The target was an immunity protein 45 domain-containing protein from Hyphomicrobiales.

Target sequence: MSLIRLADWPDSMIYTGMRLRFPAILPYEDWVEFMLVVIPDQENALLVATGYKAGRIPQVLPPDAGPTGAVSCKWLMENWTKWVFPSTPPEQVWVVPAADPPSAAQ

Starting antibody Fv, with VH and VL each numbered sequentially: VH: QVQLVQSGAEVAKPGTSVKLSCKASGYDFTKYLIQWVKQRPGQGLEWIGTISPKTGLAGYAQKFQGKATLTADKSSKTVYMHLSSLASEDSAVYYCARLEENEEEGEDYWGQGTSVTVSS VL: DIVMTQSHLSMSTSLGDPVSITCKASQDIYNDLAWYQQKPGQSPRRLIYSASDRDIGVPDRFTGSGAGTDFTFTISSVQAEDLAVYYCQQFLILPFTFGGGTKLEIK

This is the structural model for those sequences.
């Protein structure tokens, strides 16, 4: 029912397709979601999932963040302001599960 | 008619702090972010941080984390930058500038700059 | 942080000649780039946003082009009032970093 904060996430990892939702400022809207993706050369990256900048990749994560396809929650908490978004403390970040399989358009 | 008016020049001793202001007029203060930029004598532009007057959220370049603190006062339509633990490398001109919102593209506004001199 | 590189610290040109100033980003920034002019003793002024869009009141001789990592700012016919330092700034993600600047000198 409710989303779970990154700080309270029960798994040690965030996986591809999951999104990190947080309050933001320019270049994004008041709230933004970054989705974990894998890009060429097996690198983890964060893709903007919402708003006017959706589809862009502002950040390619270092190997220390985790193995391909997964990023450590501990690493994210410790490195959030340097690597992801400096205006938002990581305690304000929520984890959004990967989207359910789609149904027919309504 | 949009204006950003910055506070006057500052001379400060090392180890002290200063608070610079950037007063906005001629537009809806809460609609646009304000960025702050540093320029040392004869040097290029260096981005410090930005603040949303609407939400109070601010973001900083890592170099300025802990050095600069941005706040906004809606009632006076003023953004402040507090610089702590001043050193000689903090001697610079500091600019505030309005960041464009997507819908109102094509307009740019900067303050006149505030000179800070840290004398030993 | 995204590093913005302007490879030329200065460039000299003659009145009426074209000049191009380049800016390279350390990663793909799409079109999230602006160009600024700073005349001696003045605040910076944005001329171009979104890589190629001129601000209101900016003369047609100023153009921007490029996308991704390689960007070019061009003055088609340099005039005396164009003596300035030119900077690029990226807006893909915080911190919104500037290039080091290119000083345009006019012979």
């Amino acid at each position: 029912m409710s989303l779970i904060r990154l700080a309270d996430w029960p798994d040690s990892m965030i996986y591809t397709g999951m999104r990190l939702r947080f309050p933001a400022i320019l270049p994004y809207e008041d709230w933004v979601e970054f989705m974990l993706v894998v890009i060429p050369d097996q690198e983890n990256a964060l893709l903007v999932a919402t708003g006017y900048k959706a589809g862009r990749i502002p950040q390619v994560l270092p190997p220390d963040a985790g193995p391909t396809g997964a990023v450590s929650c501990k690493w994210l908490m410790e490195n959030w302001t340097k690597w992801v978004f400096p205006s938002t403390p990581p305690e304000q970040v929520w984890v959004v599960p990967a989207a359910d399989p789609p149904s027919a358009a309504q | 008619q949009v204006q950003l008016v910055q506070s006057g020049a500052e001379v400060a001793k090392p180890g002290t702090s200063v608070k610079l202001s950037c007063k906005a007029s001629g537009y809806d203060f809460t609609k646009y972010l304000i960025q702050w930029v540093k320029q040392r004598p004869g040097q290029g532009l260096e981005w410090i941080g930005t603040i949303s007057p609407k939400t109070g959220l601010a973001g900083y370049a890592q170099k300025f984390q802990g050095k600069a603190t941005l706040t906004a006062d809606k009632s006076s339509k003023t953004v402040y930058m507090h610089l702590s633990s001043l050193a000689s490398e903090d001697s610079a001109v500091y600019y505030c500038a309005r960041l464009e919102e997507n819908e109102e593209e094509g307009e740019d506004y900067w303050g006149q700059g505030t000179s800070v001199t840290v004398s030993s | 942080d995204i590093v913005m590189t302007q490879s030329h610290l200065s460039m000299s040109t003659s009145l009426g000649d074209p000049v191009s100033i380049t800016c390279k980003a350390s990663q793909d920034i799409y079109n999230d780039l602006a160009w600024y002019q700073q005349k001696p003793g003045q605040s910076p002024r944005r001329l171009i946003y979104s890589a190629s869009d001129r601000d209101i009141g900016v003369p047609d001789r100023f153009t921007g082009s490029g996308a991704g990592t390689d960007f070019t700012f061009t003055i088609s016919s340099v005039q005396a009032e164009d003596l300035a330092v030119y900077y690029c700034q990226q807006f893909l993600i915080l911190p919104f970093t500037f290039g080091g600047g290119t000083k345009l000198e006019i012979k």

All structures and binding effects here were computed, and would need confirming by experiment.

## Round 1: VL 30

Swapping VL tyrosine 30 to serine made the predicted complex less stable than the starting one. The tyrosine, in CDR-L1, had rested against target Arg56 and hydrogen-bonded to the backbone of Ile57. With serine, the binder could not be placed reliably, so the new contacts were unknown. Serine was probably too short to do either job, and the tyrosine stayed.

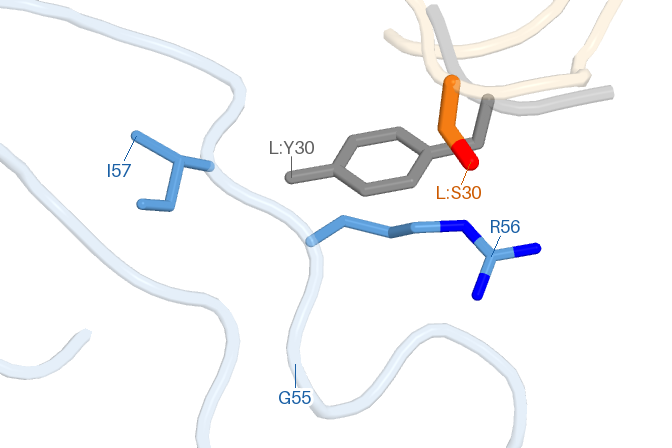
VL tyrosine 30 (gray) to serine (orange), with target Gly55, Arg56 and Ile57 in blue. In every panel, a dashed line is a polar contact in that particular model; the description keeps to bonds found in a majority of the models.

## Round 2: VH 33

With VH leucine 33 changed to tyrosine, predicted affinity rose sharply. Both side chains reached from CDR-H1 to target Ile25 and Leu26, so a change of partners did not explain the gain. A broad aromatic ring may simply have covered this hydrophobic stretch of loop better. This became the best design so far.

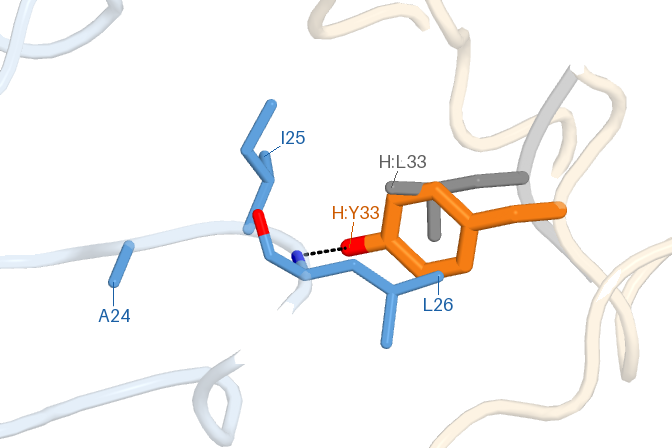
VH leucine 33 to tyrosine, beside target Ala24, Ile25 and Leu26.

## Round 3: VL 92 and 94

When VL leucine 92 went to glycine and VL leucine 94 to phenylalanine, the best design so far remained the better predicted binder. In CDR-L3, Leu92 had lain against target Arg56 and Pro58 and made a backbone hydrogen bond to Tyr28; glycine only grazed Pro27 and Arg56. Phe94 kept target Ile25 but traded Phe85 for Pro86.

VL Gln27 and Asn31 also lost their hydrogen bonds, and VL Ile93 left target Pro58. Glycine's flexibility or the ring's bulk could have unsettled the loop, and both swaps were dropped.

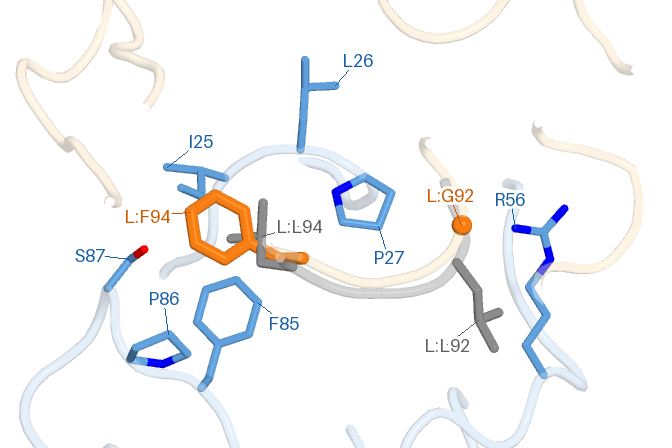
VL leucine 92 to glycine and leucine 94 to phenylalanine, with target Ile25, Pro27, Arg56, Phe85 and Pro86.

## Round 4: VH 33 and 57

VH tyrosine 33 to lysine, tested with VH leucine 57 to arginine, came out behind the best design so far in the prediction. Lys33 still met target Ile25 and Leu26. Arg57, in CDR-H2, left target Ile25 for Pro23 and Ala24 and hydrogen-bonded to target Gln92. Putting two charges beside a nonpolar patch plausibly cost more than that bond returned. Neither was kept.

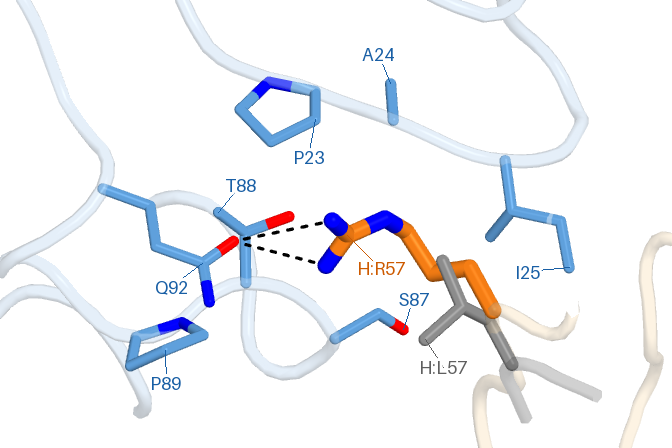
VH leucine 57 to arginine, near target Pro23, Ala24, Ile25 and Gln92.

## Round 5: VL 27 and 96

VL glutamine 27 to leucine plus VL phenylalanine 96 to tyrosine gave what was likely a far poorer binder than the best design so far. Leucine could not replace the CDR-L1 glutamine's hydrogen bond to the backbone of target Pro58, and only brushed residues 57 to 59. Tyr96, in CDR-L3, kept target Leu26 and Pro27 but may have buried a hydroxyl without a partner. The blame could not be divided, and both were discarded.

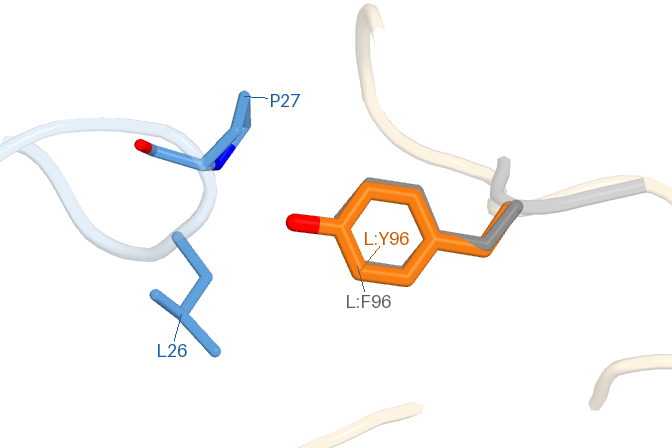
VL phenylalanine 96 to tyrosine, next to target Leu26 and Pro27.

## Round 6: VL 92

VL leucine 92 to phenylalanine left predicted binding about unchanged. The ring covered target Arg56 and Pro58, as leucine had. The hydrogen bonds from this residue's backbone and from VL Gln27 disappeared, while VH Lys54 gained contact with target Asp30, and VH Leu57 with Pro23 and Ala24. These shifts may have cancelled out. Leucine stayed.

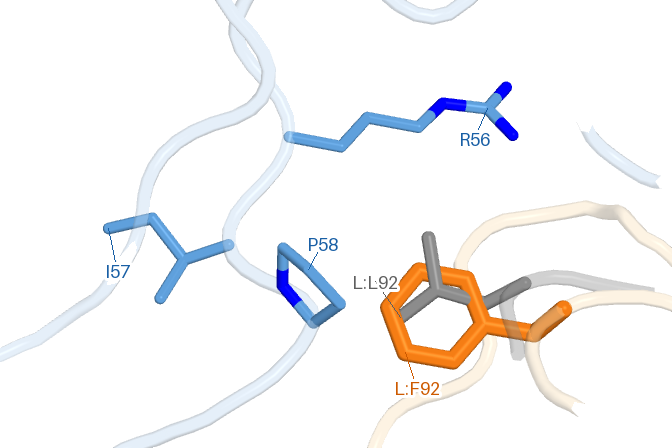
VL leucine 92 to phenylalanine, against target Arg56, Ile57 and Pro58.

## Round 7: VH 33 and VL 32

Once the binder acquired VH tyrosine 33 to phenylalanine and VL aspartate 32 to asparagine, the modelled complex was much less stable. No trustworthy binding arrangement emerged. Asp32, in CDR-L1, had formed salt bridges with target Lys53 and Arg56, which neutral asparagine cannot make. That was a natural suspect, but losing the tyrosine's hydroxyl near target Ile25 and Leu26 could also have mattered. Neither swap was retained.

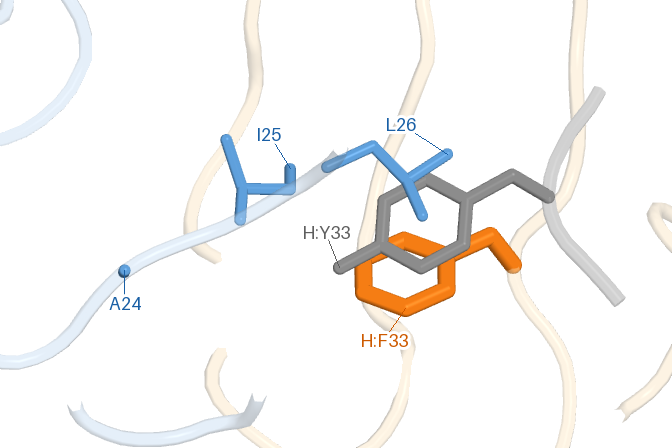
VH tyrosine 33 to phenylalanine, by target Ala24, Ile25 and Leu26.

## Round 8: VL 31

With VL asparagine 31 changed to aspartate, computed affinity held roughly steady. This CDR-L1 residue's hydrogen bond to target Arg56 became a salt bridge. Since VL Asp32 already paired with that arginine, a second charge perhaps added little beyond the cost of shedding its water. The swap was not adopted here.

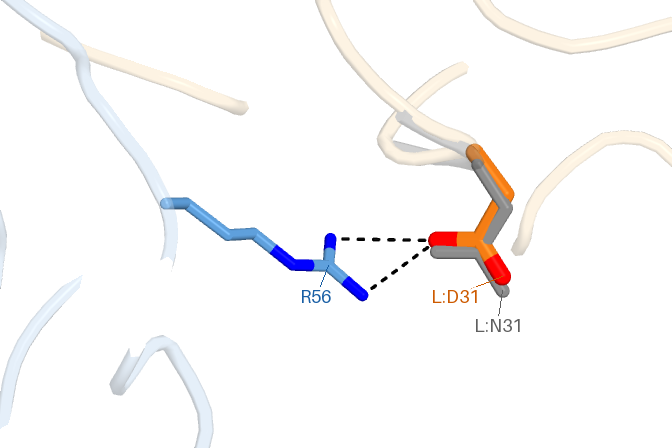
VL asparagine 31 to aspartate, facing target Arg56.

## Round 9: VH 101

When VH glutamate 101 went to leucine, the best design so far was outperformed as a predicted binder. The CDR-H3 glutamate had sat close to target Asp30, negative against negative. Leucine removed that pairing and nestled against target Leu26, Tyr28, Glu29 and Tyr52. CDR-H2 added contacts with target Ala24, Ile25 and Asp30, although VL Leu94 lost Ile25. Less repulsion and more nonpolar contact probably both helped, and Leu101 was carried forward.

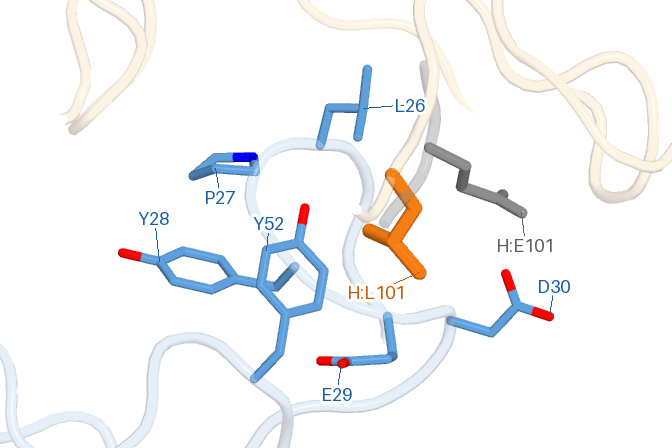
VH glutamate 101 to leucine, among target Leu26, Tyr28, Glu29, Asp30 and Tyr52.

## Round 10: VH 32 and 33

Tested together, VH tyrosine 32 to phenylalanine and VH tyrosine 33 to serine fell behind the best design so far in predicted binding. Position 32 had no consistent target contact with either ring. Ser33 kept target Leu26 but lost Ile25, which VL Leu94 picked up, and VH Leu57 left target Ala24. Thinner cover from the serine seemed the likelier cause, though it was not tested alone. Both tyrosines stayed.

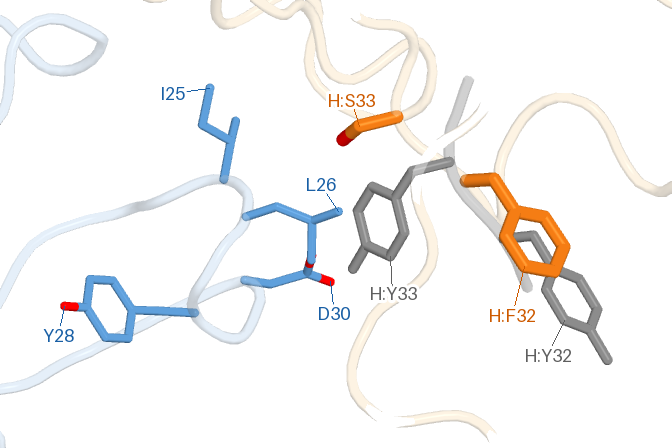
VH tyrosine 32 to phenylalanine and tyrosine 33 to serine, with target Ile25, Leu26, Tyr28 and Asp30.

## Round 11: VH 57 and VL 31

VH leucine 57 to methionine plus VL asparagine 31 to aspartate gave a likely better binder than the best design so far. Leu57 had touched target Ala24 and Ile25; the longer, more flexible methionine added Pro23, Ser87 and Thr88, spanning two segments of the target. Asp31 again formed a salt bridge with target Arg56. Its level showing alone in round 8 pointed toward methionine as the source of the gain, though that was on an earlier design. Both were kept.

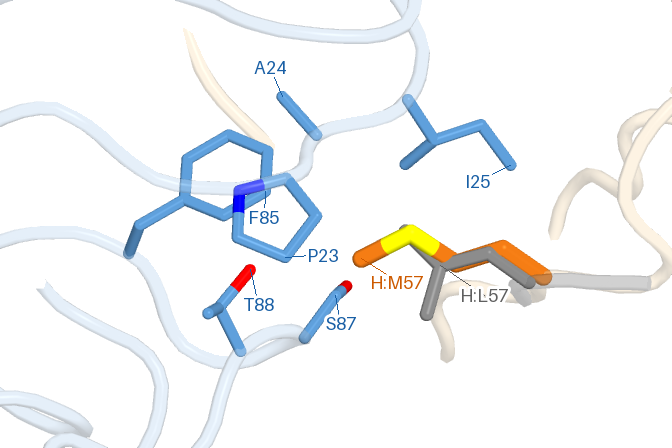
VH leucine 57 to methionine, with target Pro23, Ala24, Ile25, Ser87 and Thr88.

## Round 12: VH 57 and 99

VH methionine 57 to asparagine and VH leucine 99 to isoleucine together greatly weakened predicted binding. Short, polar asparagine gave up methionine's broad contact and scarcely reached target Ile25. VH Ser52 and Lys54 also lost their packing against target Ile25 and Asp30, respectively. Ile99, in CDR-H3, still met target Leu26, so the visible damage centered on CDR-H2, although isoleucine's different branching could have contributed. Both were dropped.

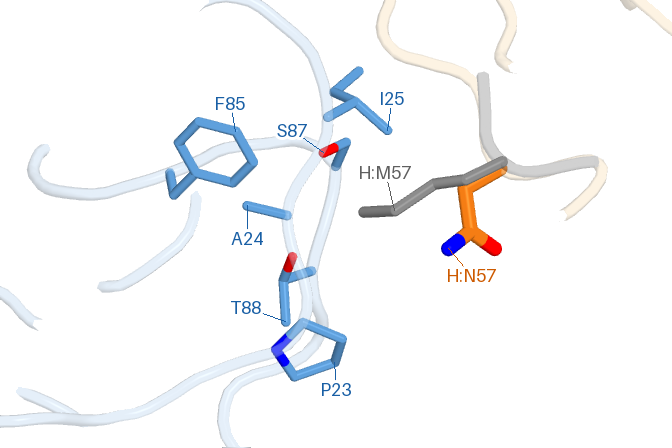
VH methionine 57 to asparagine, near target Pro23, Ala24, Ile25, Ser87 and Thr88.

## Round 13: VH 59 and VL 96

After the binder acquired VH glycine 59 to serine and VL phenylalanine 96 to leucine, the modelled complex was more stable. Ser59, in CDR-H2, only skimmed the target, much as glycine had. Leu96 kept target Pro27 but released Leu26, as did VH Leu101.

CDR-L3 meanwhile gained backbone hydrogen bonds, from VL Phe91 to target Lys53 and from VL Leu92 to target Tyr28, and VL Leu94 reached target Pro27. The smaller residue at 96 may have let the loop settle closer, but neither swap was isolated. The pair became part of the best design so far.

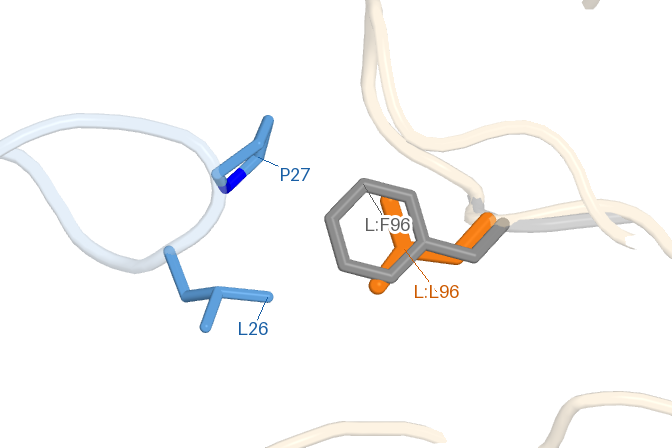
VL phenylalanine 96 to leucine, beside target Leu26 and Pro27.

## Round 14: VH 102 and VL 31

With VH asparagine 102 to glutamine and VL aspartate 31 to glutamate introduced, predicted affinity barely moved. Each swap added a methylene and preserved the chemistry. Gln102, in CDR-H3, still lay against target Tyr52 and hydrogen-bonded to it, while Glu31 kept the salt bridge to target Arg56. The extra length seemed tolerated, but the shorter residues stayed.

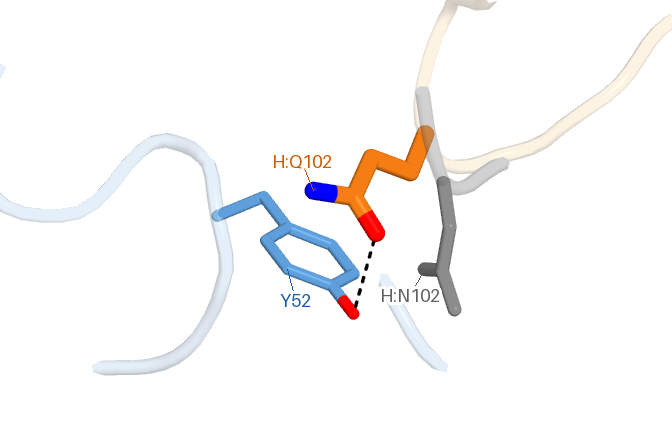
VH asparagine 102 to glutamine, against target Tyr52.

## Round 15: VH 33 and 59

When VH tyrosine 33 went to asparagine and VH serine 59 to tryptophan, the best design so far remained much the better predicted binder. Asn33 hardly touched target Ile25 and Leu26. Trp59 spread over target Pro23, Ala24, Ile25, Phe85 and Ser87 and hydrogen-bonded to Thr88, while VH Tyr60 and Gln65 bonded to target Ser87.

However, VH Met57 lost target Ala24, Ile25 and Ser87. The tryptophan apparently took over surface that was already covered, just as position 33 lost its ring. Neither swap was kept.

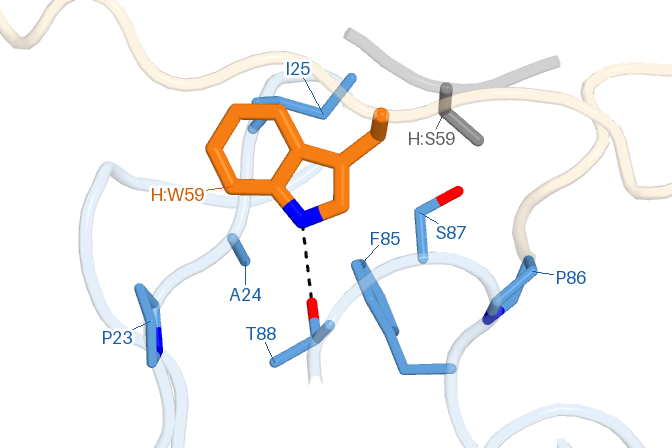
VH serine 59 to tryptophan, with target Pro23, Ala24, Ile25, Phe85, Ser87 and Thr88.

## Round 16: VH 59 and VL 96

VH serine 59 to glutamine, tested with VL leucine 96 to phenylalanine, came out far behind the best design so far in the prediction. Gln59 made only glancing contact with target Pro86 and Ser87, and VH Met57 lost target Pro23 and Thr88. Phe96 regained target Leu26, but the backbone bond from VL Phe91 to target Lys53 vanished. Crowding at either position could have been responsible, and both swaps were discarded.

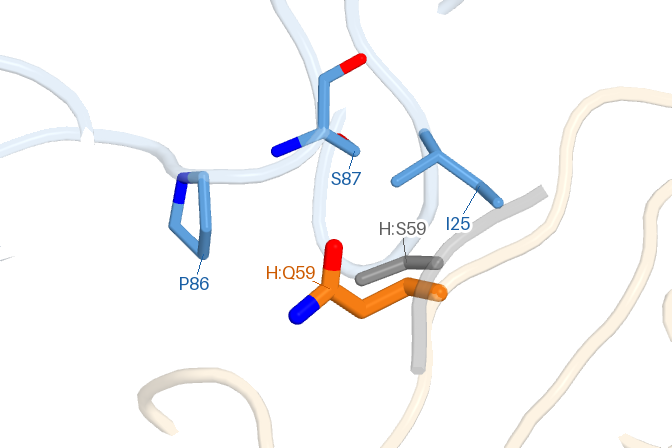
VH serine 59 to glutamine, near target Ile25, Pro86 and Ser87.

## The resulting design

The best design overall came from round 13, with a confidently modelled interface and far better predicted binding than the start. It carried VH Tyr33, Met57, Ser59 and Leu101, and VL Asp31 and Leu96.

Final sequence: VH: QVQLVQSGAEVAKPGTSVKLSCKASGYDFTKYYIQWVKQRPGQGLEWIGTISPKTGMASYAQKFQGKATLTADKSSKTVYMHLSSLASEDSAVYYCARLELNEEEGEDYWGQGTSVTVSS VL: DIVMTQSHLSMSTSLGDPVSITCKASQDIYDDLAWYQQKPGQSPRRLIYSASDRDIGVPDRFTGSGAGTDFTFTISSVQAEDLAVYYCQQFLILPLTFGGGTKLEIK

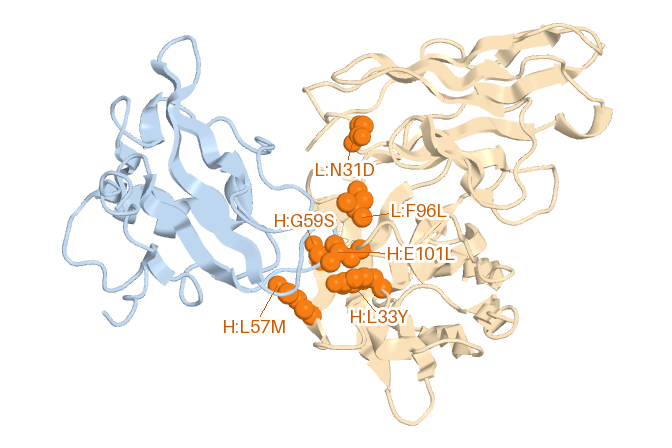
The whole final complex, with the target pale blue, the binder pale orange and side chains that differ from the start as orange spheres.

## What this target wanted

The predictions favored hydrophobic cover over the target's Pro23 to Pro27 stretch: tyrosine at VH 33, methionine at VH 57, and leucines at VH 99, VL 94 and VL 96. Near target Glu29 and Asp30, they preferred leucine to an acid at VH 101, while VH Lys54 supplied a complementary charge and an amide at VH 102 engaged target Tyr52.

Around target Lys53 to Pro58, the favored designs kept an acid at VL 32, tyrosine at VL 30 and a sizeable hydrophobic residue at VL 92. VL 31 accepted asparagine or either acid.

The things to avoid, mostly inferred from paired swaps, were charged or small polar residues at VH 33 and 57, large side chains at VH 59, tyrosine at VL 96, and shrinking or neutralizing the VL residues around target Arg56.